Client: How does a binder fit a site where aromatic and aliphatic side chains lie among both acids and arginines? My target is arylamine N-acetyltransferase from a Flavobacteriales bacterium.

Its sequence is: MDIRHYLERIGSRGTDQPDLEGLVRLHRSHLMAVPFENLHIRARIPIELDVERLFDKVVRQRRGGFCYELNGLFAELLEHLGYRLARVQGQVYEQRRQRYGPPFDHMALLVDVGEERYLVDVGFGDLFMSPLPLRVDEPLDDGGRTFRIIHDGSGQLVLKRSNGRSDVPVYRFSTDDHPFADFAPMCRHHQTSPHSHFTQRTVVSMALPDGRVTLTQRRTIITRNGSREERSHDETGFREALWAHFGMTVPEAFH

The starting nanobody is: QVQLVESGGGLVQAGGSLRLSCAASGFDIGFNRVWWYRQAPGKEREWVAAIDSGGYGTWYADSVKGRFTISRDNAKNTVYLQMNSLKPEDTAVYYCNVEVFRGSILEANYWGQGTQVTVSA

Predicted structure:
């Protein structure tokens, strides 16, 4: 894997040592450069969890992806830079159904720095911008958002968001390391099942230094410094917004 | 079961005020983006105001900026739209909408039944 090209893709310098400053910078840079997107799923183009294919898509073709693609590829970058990590499975909390999804519903990373472990996630979409220290029952601030990691009584951990009065689950996860290939069955499920959100809806979303840009099939939503702009569009407008905000064109089968 | 219930609509003279409420059940509204839309007879539904999850981020359409204020009370699981200096052109059915996200992907999209606001000259 061409590390220099990857670093250029995310607009970040490398790190001489696998330290926390480098991890924080790489995590934030990745989120601000590589969009969360499901265009291949919507176009019915298969996604395979092959590092060389993911590198070609995300780095050479300047696309994004969803959790398996983004965290899978980011894990490879971090390992080449000398970080030790585990690929952990997560079960995403579905607010509508008030339940967790199946095992391997999500992929995240636990990265070792010194005597501490950090939850790393560049593949969930709109979540935390900086790695979260794995400190159970402590408030974890991230740019004005508050998170918390708790035990769920079964030996798993739960990532929660806080609104100051209550917490809501985001996903639960275990600390067990899994080979990347273990995520392939659920990755295939999310590409094909009519019950998966990823087959039903189009999204392209990326953090900005001062906000976020999100593109759906019918709308572009931009937040900056507390301001919010929304524009409705048809199919032509979608393609224009995709290029203007992400530098991307639709896959040919997307029609 | 998820529900959104709007209330507080009614008939008011131009220059008057109304406060609309959107009460949620079956999920925590404080972790979700909430929108107010309105639809006048014979017109398309249009966005009016929005409030972001957990923060102070609020947004307004140009036609209501300075007159309308959106707010939330997470303890009551409710979002409010304070409408001041009402004009006859504000006459519409007002709807609240909640978009529930799984990260950046839309998981669900809920609408209330609406509440009528009528502003007489």
């Amino acid at each position: 894997m061409d590390i220099r090209h990857y670093l250029e893709r995310i607009g970040s310098r490398g790190t001489d040592q696998p330290d926390l400053e480098g991890l924080v910078r790489l995590h934030r840079s990745h989120l601000m450069a590589v969009p969360f997107e499901n265009l291949h799923i919507r176009a019915r183009i298969p996604i395979e969890l092959d590092v060389e294919r993911l590198f070609d898509k995300v780095v050479r073709q300047r696309r994004g992806g969803f959790c398996y693609e983004l965290n899978g590829l980011f894990a490879e970058l971090l390992e080449h830079l000398g970080y030790r990590l585990a690929r952990v499975q997560g079960q995403v909390y579905e607010q509508r159904r008030q339940r967790y999804g199946p095992p391997f519903d999500h992929m995240a990373l636990l990265v070792d720095v010194g005597e501490e472990r950090y939850l790393v996630d560049v593949g969930f979409g709109d979540l935390f911008m900086s790695p979260l220290p794995l400190r159970v029952d402590e408030p974890l601030d991230d740019g004005g958002r508050t998170f918390r990691i708790i035990h769920d009584g079964s030996g798993q951990l739960v990532l929660k968001r806080s609104n100051g009065r209550s917490d809501v689950p985001v996903y639960r996860f275990s600390t067990d390391d899994h080979p990347f290939a273990d995520f392939a069955p659920m990755c295939r499920h999310h590409q094909t099942s009519p019950h998966s959100h990823f087959t039903q809806r189009t999204v392209v979303s990326m953090a900005l230094p001062d906000g976020r840009v999100t593109l759906t099939q019918r709308r572009t939503i931009i937040t900056r410094n507390g301001s919010r702009e929304e524009r409705s569009h048809d199919e032509t407008g979608f393609r224009e917004a995709l290029w203007a905000h992400f530098g991307m064109t639709v896959p040919e089968a997307f029609h | 079961q998820v529900q959104l219930v709007e209330s507080g609509g009614g008939l008011v003279q131009a220059g008057g005020s109304l406060r609309l409420s959107c009460a949620a059940s079956g999920f925590d509204i404080g972790f979700n983006r909430v929108w107010w839309y309105r639809q006048a007879p014979g017109k398309e539904r249009e966005w009016v105001a929005a409030i972001d999850s957990g923060g102070y981020g609020t947004w307004y359409a140009d036609s209501v900026k300075g007159r309308f204020t959106i707010s939330r009370d997470n303890a009551k699981n409710t979002v409010y739209l304070q409408m001041n200096s009402l004009k006859p052109e504000d006459t519409a059915v007002y709807y609240c909408n909640v978009e529930v996200f799984r990260g950046s992907i839309l998981e669900a999209n809920y609408w209330g039944q609406g509440t009528q606001v009528t502003v007489s000259a």

Consultant: It has to cover nonpolar surface without leaving buried charges unpaired. Every structure and binding effect I describe is computed, not measured. Numbering runs sequentially along each chain, with no antibody scheme.

Client: The first round is S53P, in CDR2. What happens?

Consultant: Predicted affinity is higher, so this becomes the incumbent, the best design so far. Neither serine nor proline keeps contact with the target. Nearby, binder Trp59 trades a hydrogen bond to the target's Gly226 backbone for packing against Asn225. Proline may act indirectly, by restricting the loop's shape.

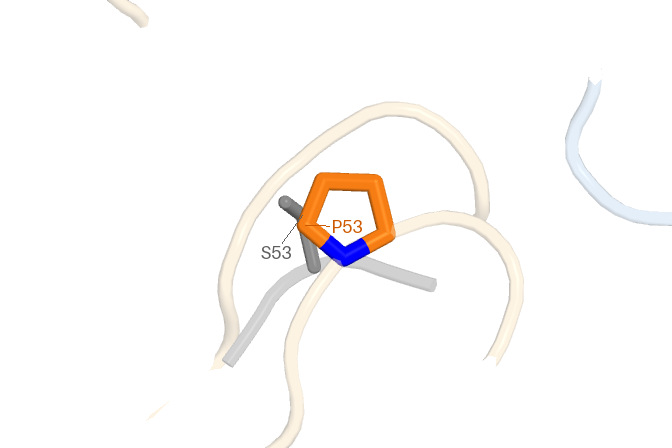
S53P is shown with the old side chain gray and the new one orange; target residues, blue in close-ups, are too distant to appear here. Each close-up shows one of several predicted models, with close polar atoms joined by dashes; the text counts only contacts that most of the models share.

Client: What about E99L, in CDR3?

Consultant: The modelled interaction gets stronger, and the mutation is kept. Glutamate forms a salt bridge with target Arg219, whereas leucine lies against target Ile221 and Arg228. An arginine's stem offers nonpolar surface, and covering it may be worth more than an ion pair that competes with water.

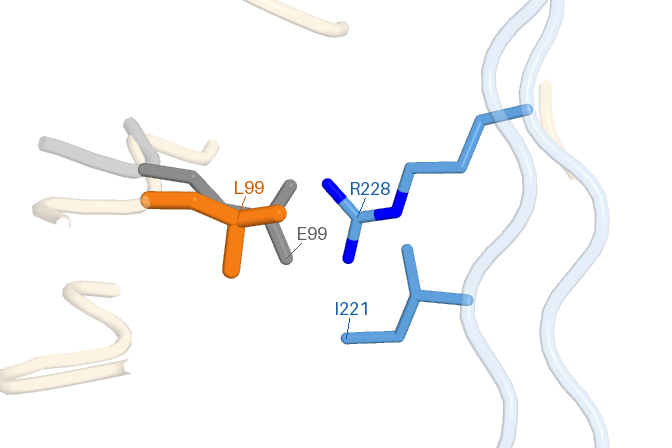
E99L is shown with target Ile221 and Arg228.

Client: And A50N and W59Q in CDR2, together with G103Y in CDR3?

Consultant: Predicted affinity is much lower, so the incumbent stays. Binder Asn50 hydrogen-bonds to the backbone of target Gly226, where alanine only packs, but Gln59 loses tryptophan's contacts with target Asn225. Unlike glycine, Tyr103 fills a target pocket that includes Phe36, Cys67, His106 and Phe198. The whole pose shifts, and no single mutation can be blamed.

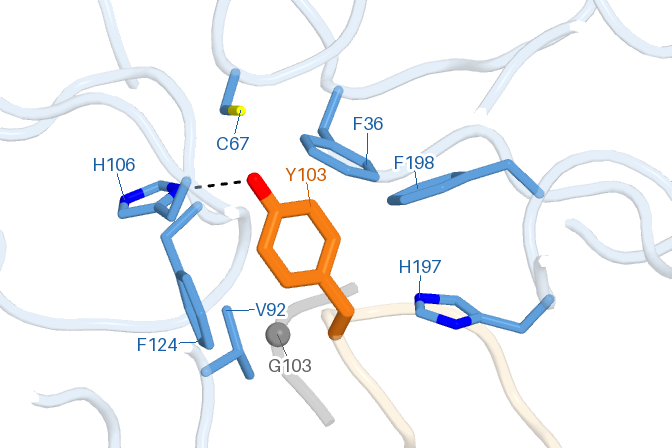
G103Y appears among target Phe36, Cys67, His106, Phe124 and Phe198.

Client: How does F31S, in CDR1, fare?

Consultant: It weakens the modelled interaction and is dropped. Phenylalanine spreads across target Arg161, Ser162, Asn163, Asp167 and Val168, while serine reaches only Val168. The lost coverage probably explains the cost.

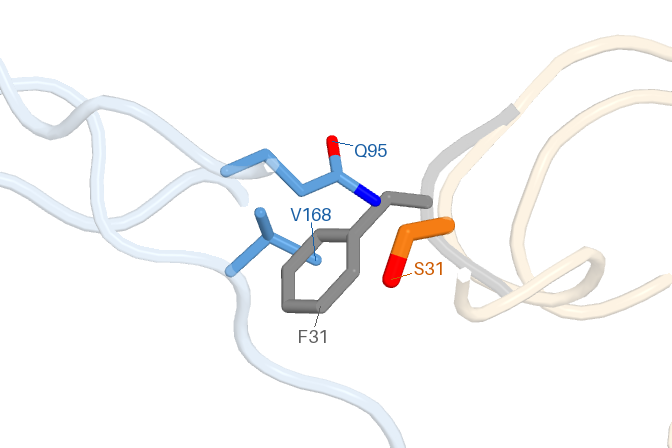
F31S is drawn beside target Gln95 and Val168.

Client: What does R102H do in CDR3?

Consultant: Predicted affinity is about the same, and the incumbent keeps arginine. A hydrogen bond to target His197 gives way to packing on that same residue, apparently an even exchange.

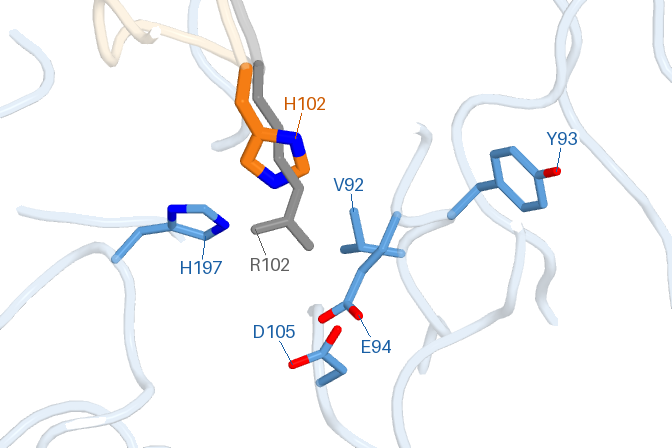
R102H is shown with target Val92, Glu94, Asp105 and His197.

Client: And next door, G103R?

Consultant: The modelled interaction strengthens, giving a new incumbent. Glycine only grazes the target, but arginine rests against its Val92, His197 and Phe198 and engages its Asp105 through a salt bridge and a backbone hydrogen bond. Arginine seems to suit a pocket with nonpolar walls and an acid within reach of its charged tip.

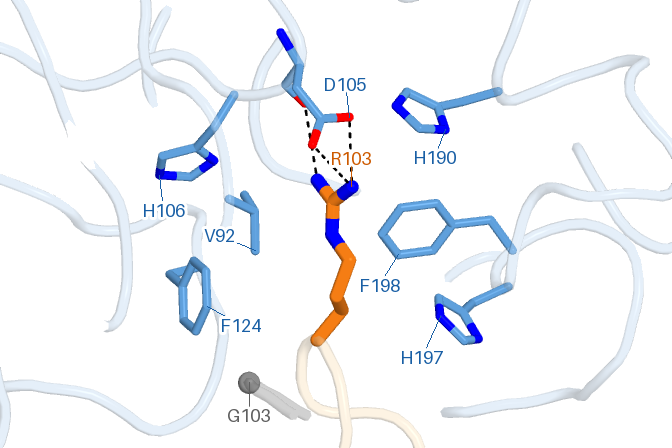
G103R appears with target Val92, Asp105, His197 and Phe198.

Client: With that in place, what comes of R102Y?

Consultant: Predicted affinity is higher, and tyrosine is carried forward. Binder Arg102 now touches target His197 but lies near the like charge of Arg96. Tyrosine removes that repulsion, keeps the His197 contact and adds target Val92 and Glu94. Since histidine brings no gain in the earlier design, the broader packing may matter more than shedding the charge.

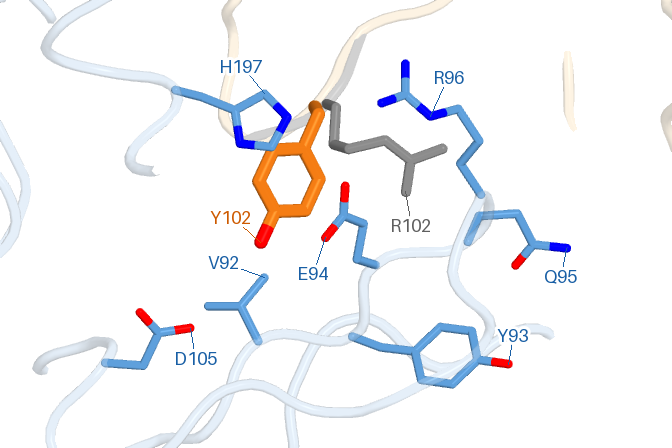
R102Y is drawn with target Val92, Glu94, Arg96 and His197.

Client: How about W35D in CDR1, with S104A and N109S in CDR3?

Consultant: Together they make the modelled interaction stronger, and all three join the incumbent. Binder Trp35 packs against target Arg228 and hydrogen-bonds to the Gly226 backbone; aspartate instead forms a salt bridge with Arg228. Binder Ala104 gives up serine's hydrogen bond to the target's Asp126 backbone, keeps touching Phe36 and adds Gly125. Binder position 109 remains peripheral. The new charge pair is a plausible contributor, but this round cannot isolate it.

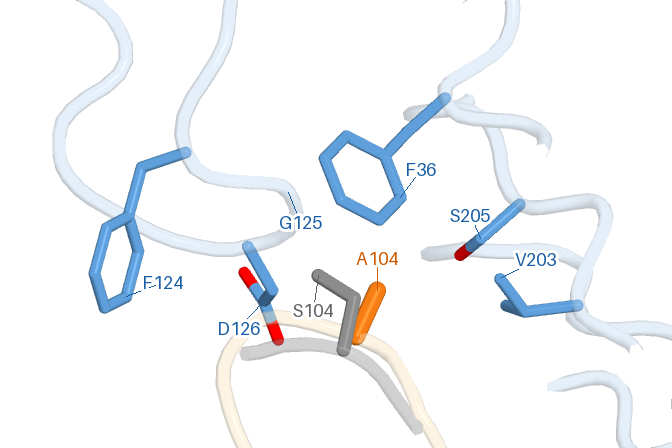
S104A is shown beside target Phe36, Gly125 and Asp126.

Client: What is the effect of L106G, in CDR3?

Consultant: Predicted affinity is far lower, so leucine stays. It leans on target Thr216, whereas glycine merely brushes target Arg201. That loss looks small for such a drop, so glycine's flexibility may also unsettle the loop.

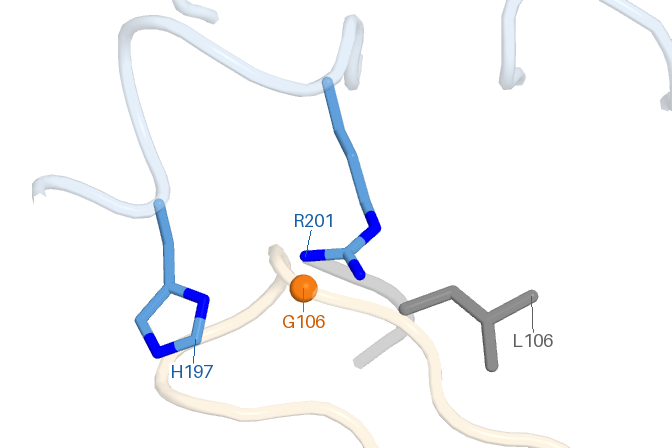
L106G appears with target His197 and Arg201.

Client: Suppose CDR3 takes Y102P, R103W and A108L at once?

Consultant: The modelled interaction gets much weaker, and none is kept. The variant has no reliable predicted placement, so its contacts are unknown. It replaces the binder's well-packed Tyr102, its salt-bridging Arg103 and its marginal Ala108, and proline also constrains the backbone. These effects cannot be separated.

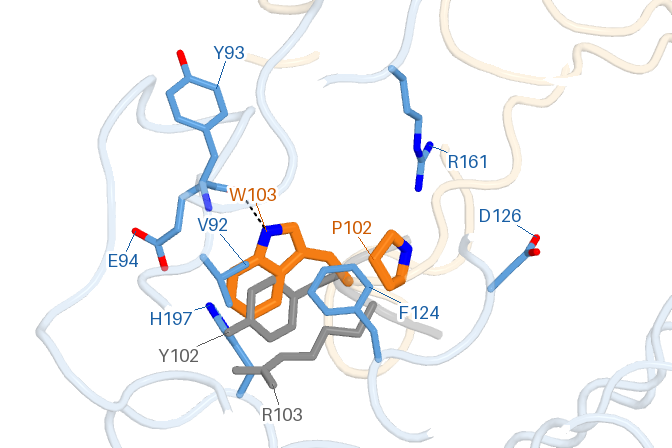
R103W and Y102P are drawn with target Val92, Glu94, Phe124 and His197.

Client: Back in CDR2, what about P53L?

Consultant: Predicted affinity hardly moves, and proline remains. In the incumbent it just skims target Asn163, while leucine reaches target Arg161. An added contact at this edge brings no evident benefit.

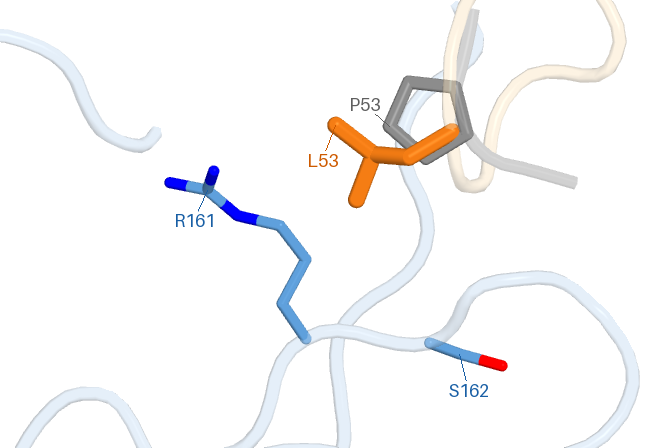
P53L is shown near target Arg161 and Ser162.

Client: What follows from R33K in CDR1, plus L99P and R103G in CDR3?

Consultant: A much weaker modelled interaction, which leaves the incumbent in place. Binder Lys33 remains near the positive charge of target Arg228, yet loses arginine's packing there and its hydrogen bond to the Gly226 backbone. Binder Pro99 leaves target Ile221 and Arg228, Gly103 vacates the pocket, and the pose shifts. Any of these losses could contribute.

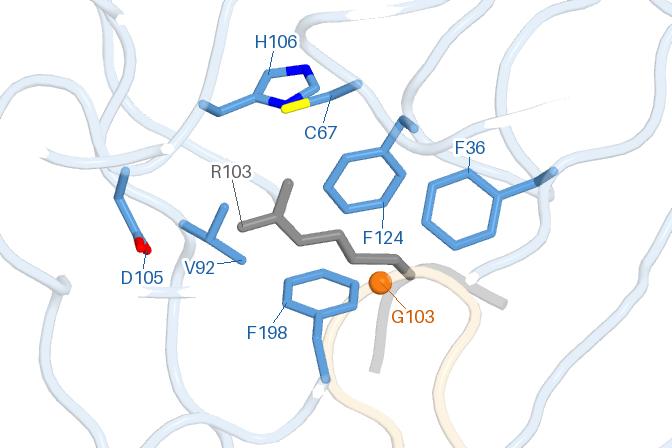
R103G appears with target Phe36, Asp105, His106, Phe124 and Phe198.

Client: And L99E, R103G and S109D, all in CDR3?

Consultant: Predicted affinity is much lower, and the set is discarded. Binder Glu99 swaps leucine's packing for salt bridges with target Arg219 and Arg228, though it sits near the like-charged Glu230. Binder Asp109 also pairs with Arg219, while Gly103 loses arginine's hold on the pocket. The new ion pairs apparently cannot make up for undoing two individually favorable mutations.

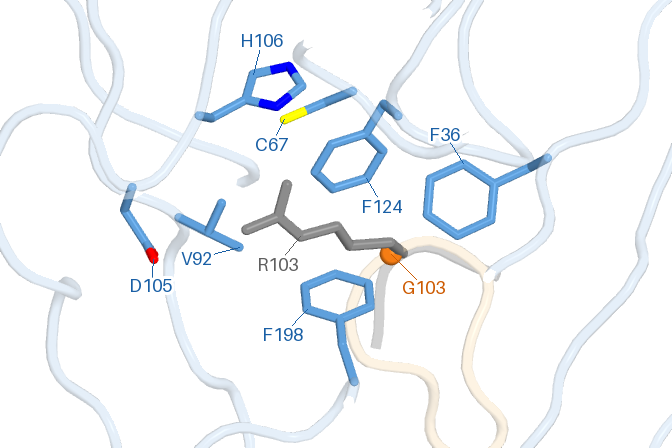
R103G is drawn among target Phe36, Val92, Asp105, His106 and Phe198.

Client: What does S109N do alone?

Consultant: The modelled interaction is essentially unchanged, so serine stays. Both residues scarcely reach target Arg219, and asparagine also grazes Glu230. This reversal suggests that the earlier joint gain comes from W35D, S104A or both.

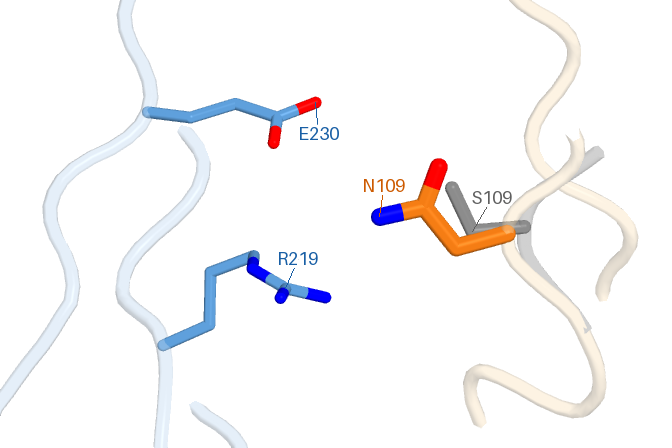
S109N is shown with target Arg219 and Glu230.

Client: And S109D by itself?

Consultant: Predicted affinity stays about level, and the incumbent is retained. Aspartate turns a glancing contact with target Arg219 into a salt bridge, whose attraction may be offset by the cost of shedding water. That points to L99E and R103G as the likelier source of the loss when all three are combined.

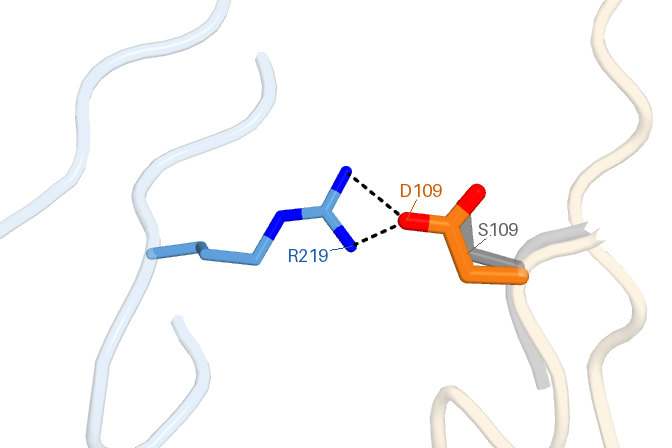
S109D appears beside target Arg219.

Client: How does Y102F compare?

Consultant: The modelled interaction is about as strong, and tyrosine stays. Either ring covers target Val92, Glu94 and His197, so the hydroxyl appears dispensable.

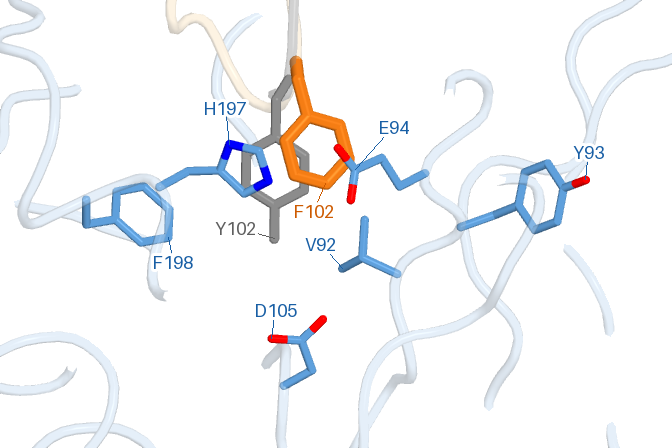
Y102F is drawn with target Val92, Glu94 and His197.

Client: Which design comes out best overall?

Consultant: The one carrying W35D, S53P, E99L, R102Y, G103R, S104A and N109S. Its predicted affinity is far higher than the starting nanobody's, and its interface is modelled with confidence, though real binding is unknown.

Its sequence is: QVQLVESGGGLVQAGGSLRLSCAASGFDIGFNRVDWYRQAPGKEREWVAAIDPGGYGTWYADSVKGRFTISRDNAKNTVYLQMNSLKPEDTAVYYCNVLVFYRAILEASYWGQGTQVTVSA

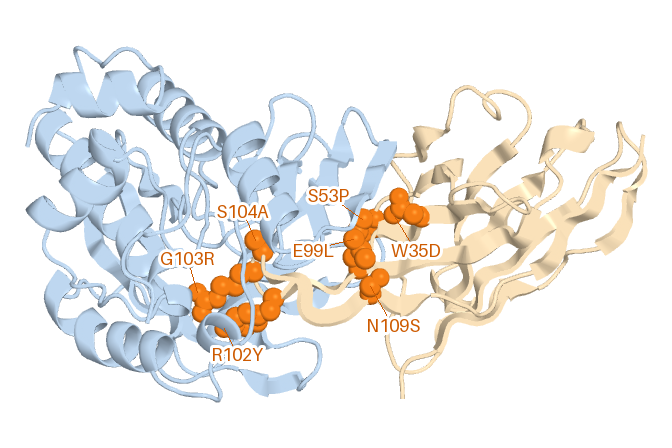
The whole final complex shows the target in pale blue and the binder in pale orange, with side chains that differ from the start as orange spheres.

Client: So what does this target want from a binder?

Consultant: The predictions favor an interface led by CDR3. At binder position 103 they favor arginine, which runs past target Phe36, Phe124 and Phe198 to pair with Asp105. Around it they prefer tyrosine or phenylalanine at 102 and leucine at 99 and 106. Binder Ile105 also packs against the target, though no round tests it.

In CDR1 they favor a broad ring at 31. Aspartate at 35, facing target Arg228, and a small alanine at 104 are supported only in combination. Binder position 53 accepts proline or leucine, and 109 tolerates serine, asparagine or aspartate.

The predictions argue against shrinking binder residues 31, 103 or 106, and against trading the nonpolar packing at 99 for salt bridges. Pairing an acid with target Arg219 brings no predicted gain in these designs, so a charge pair's value seems to depend on where it sits and what it replaces.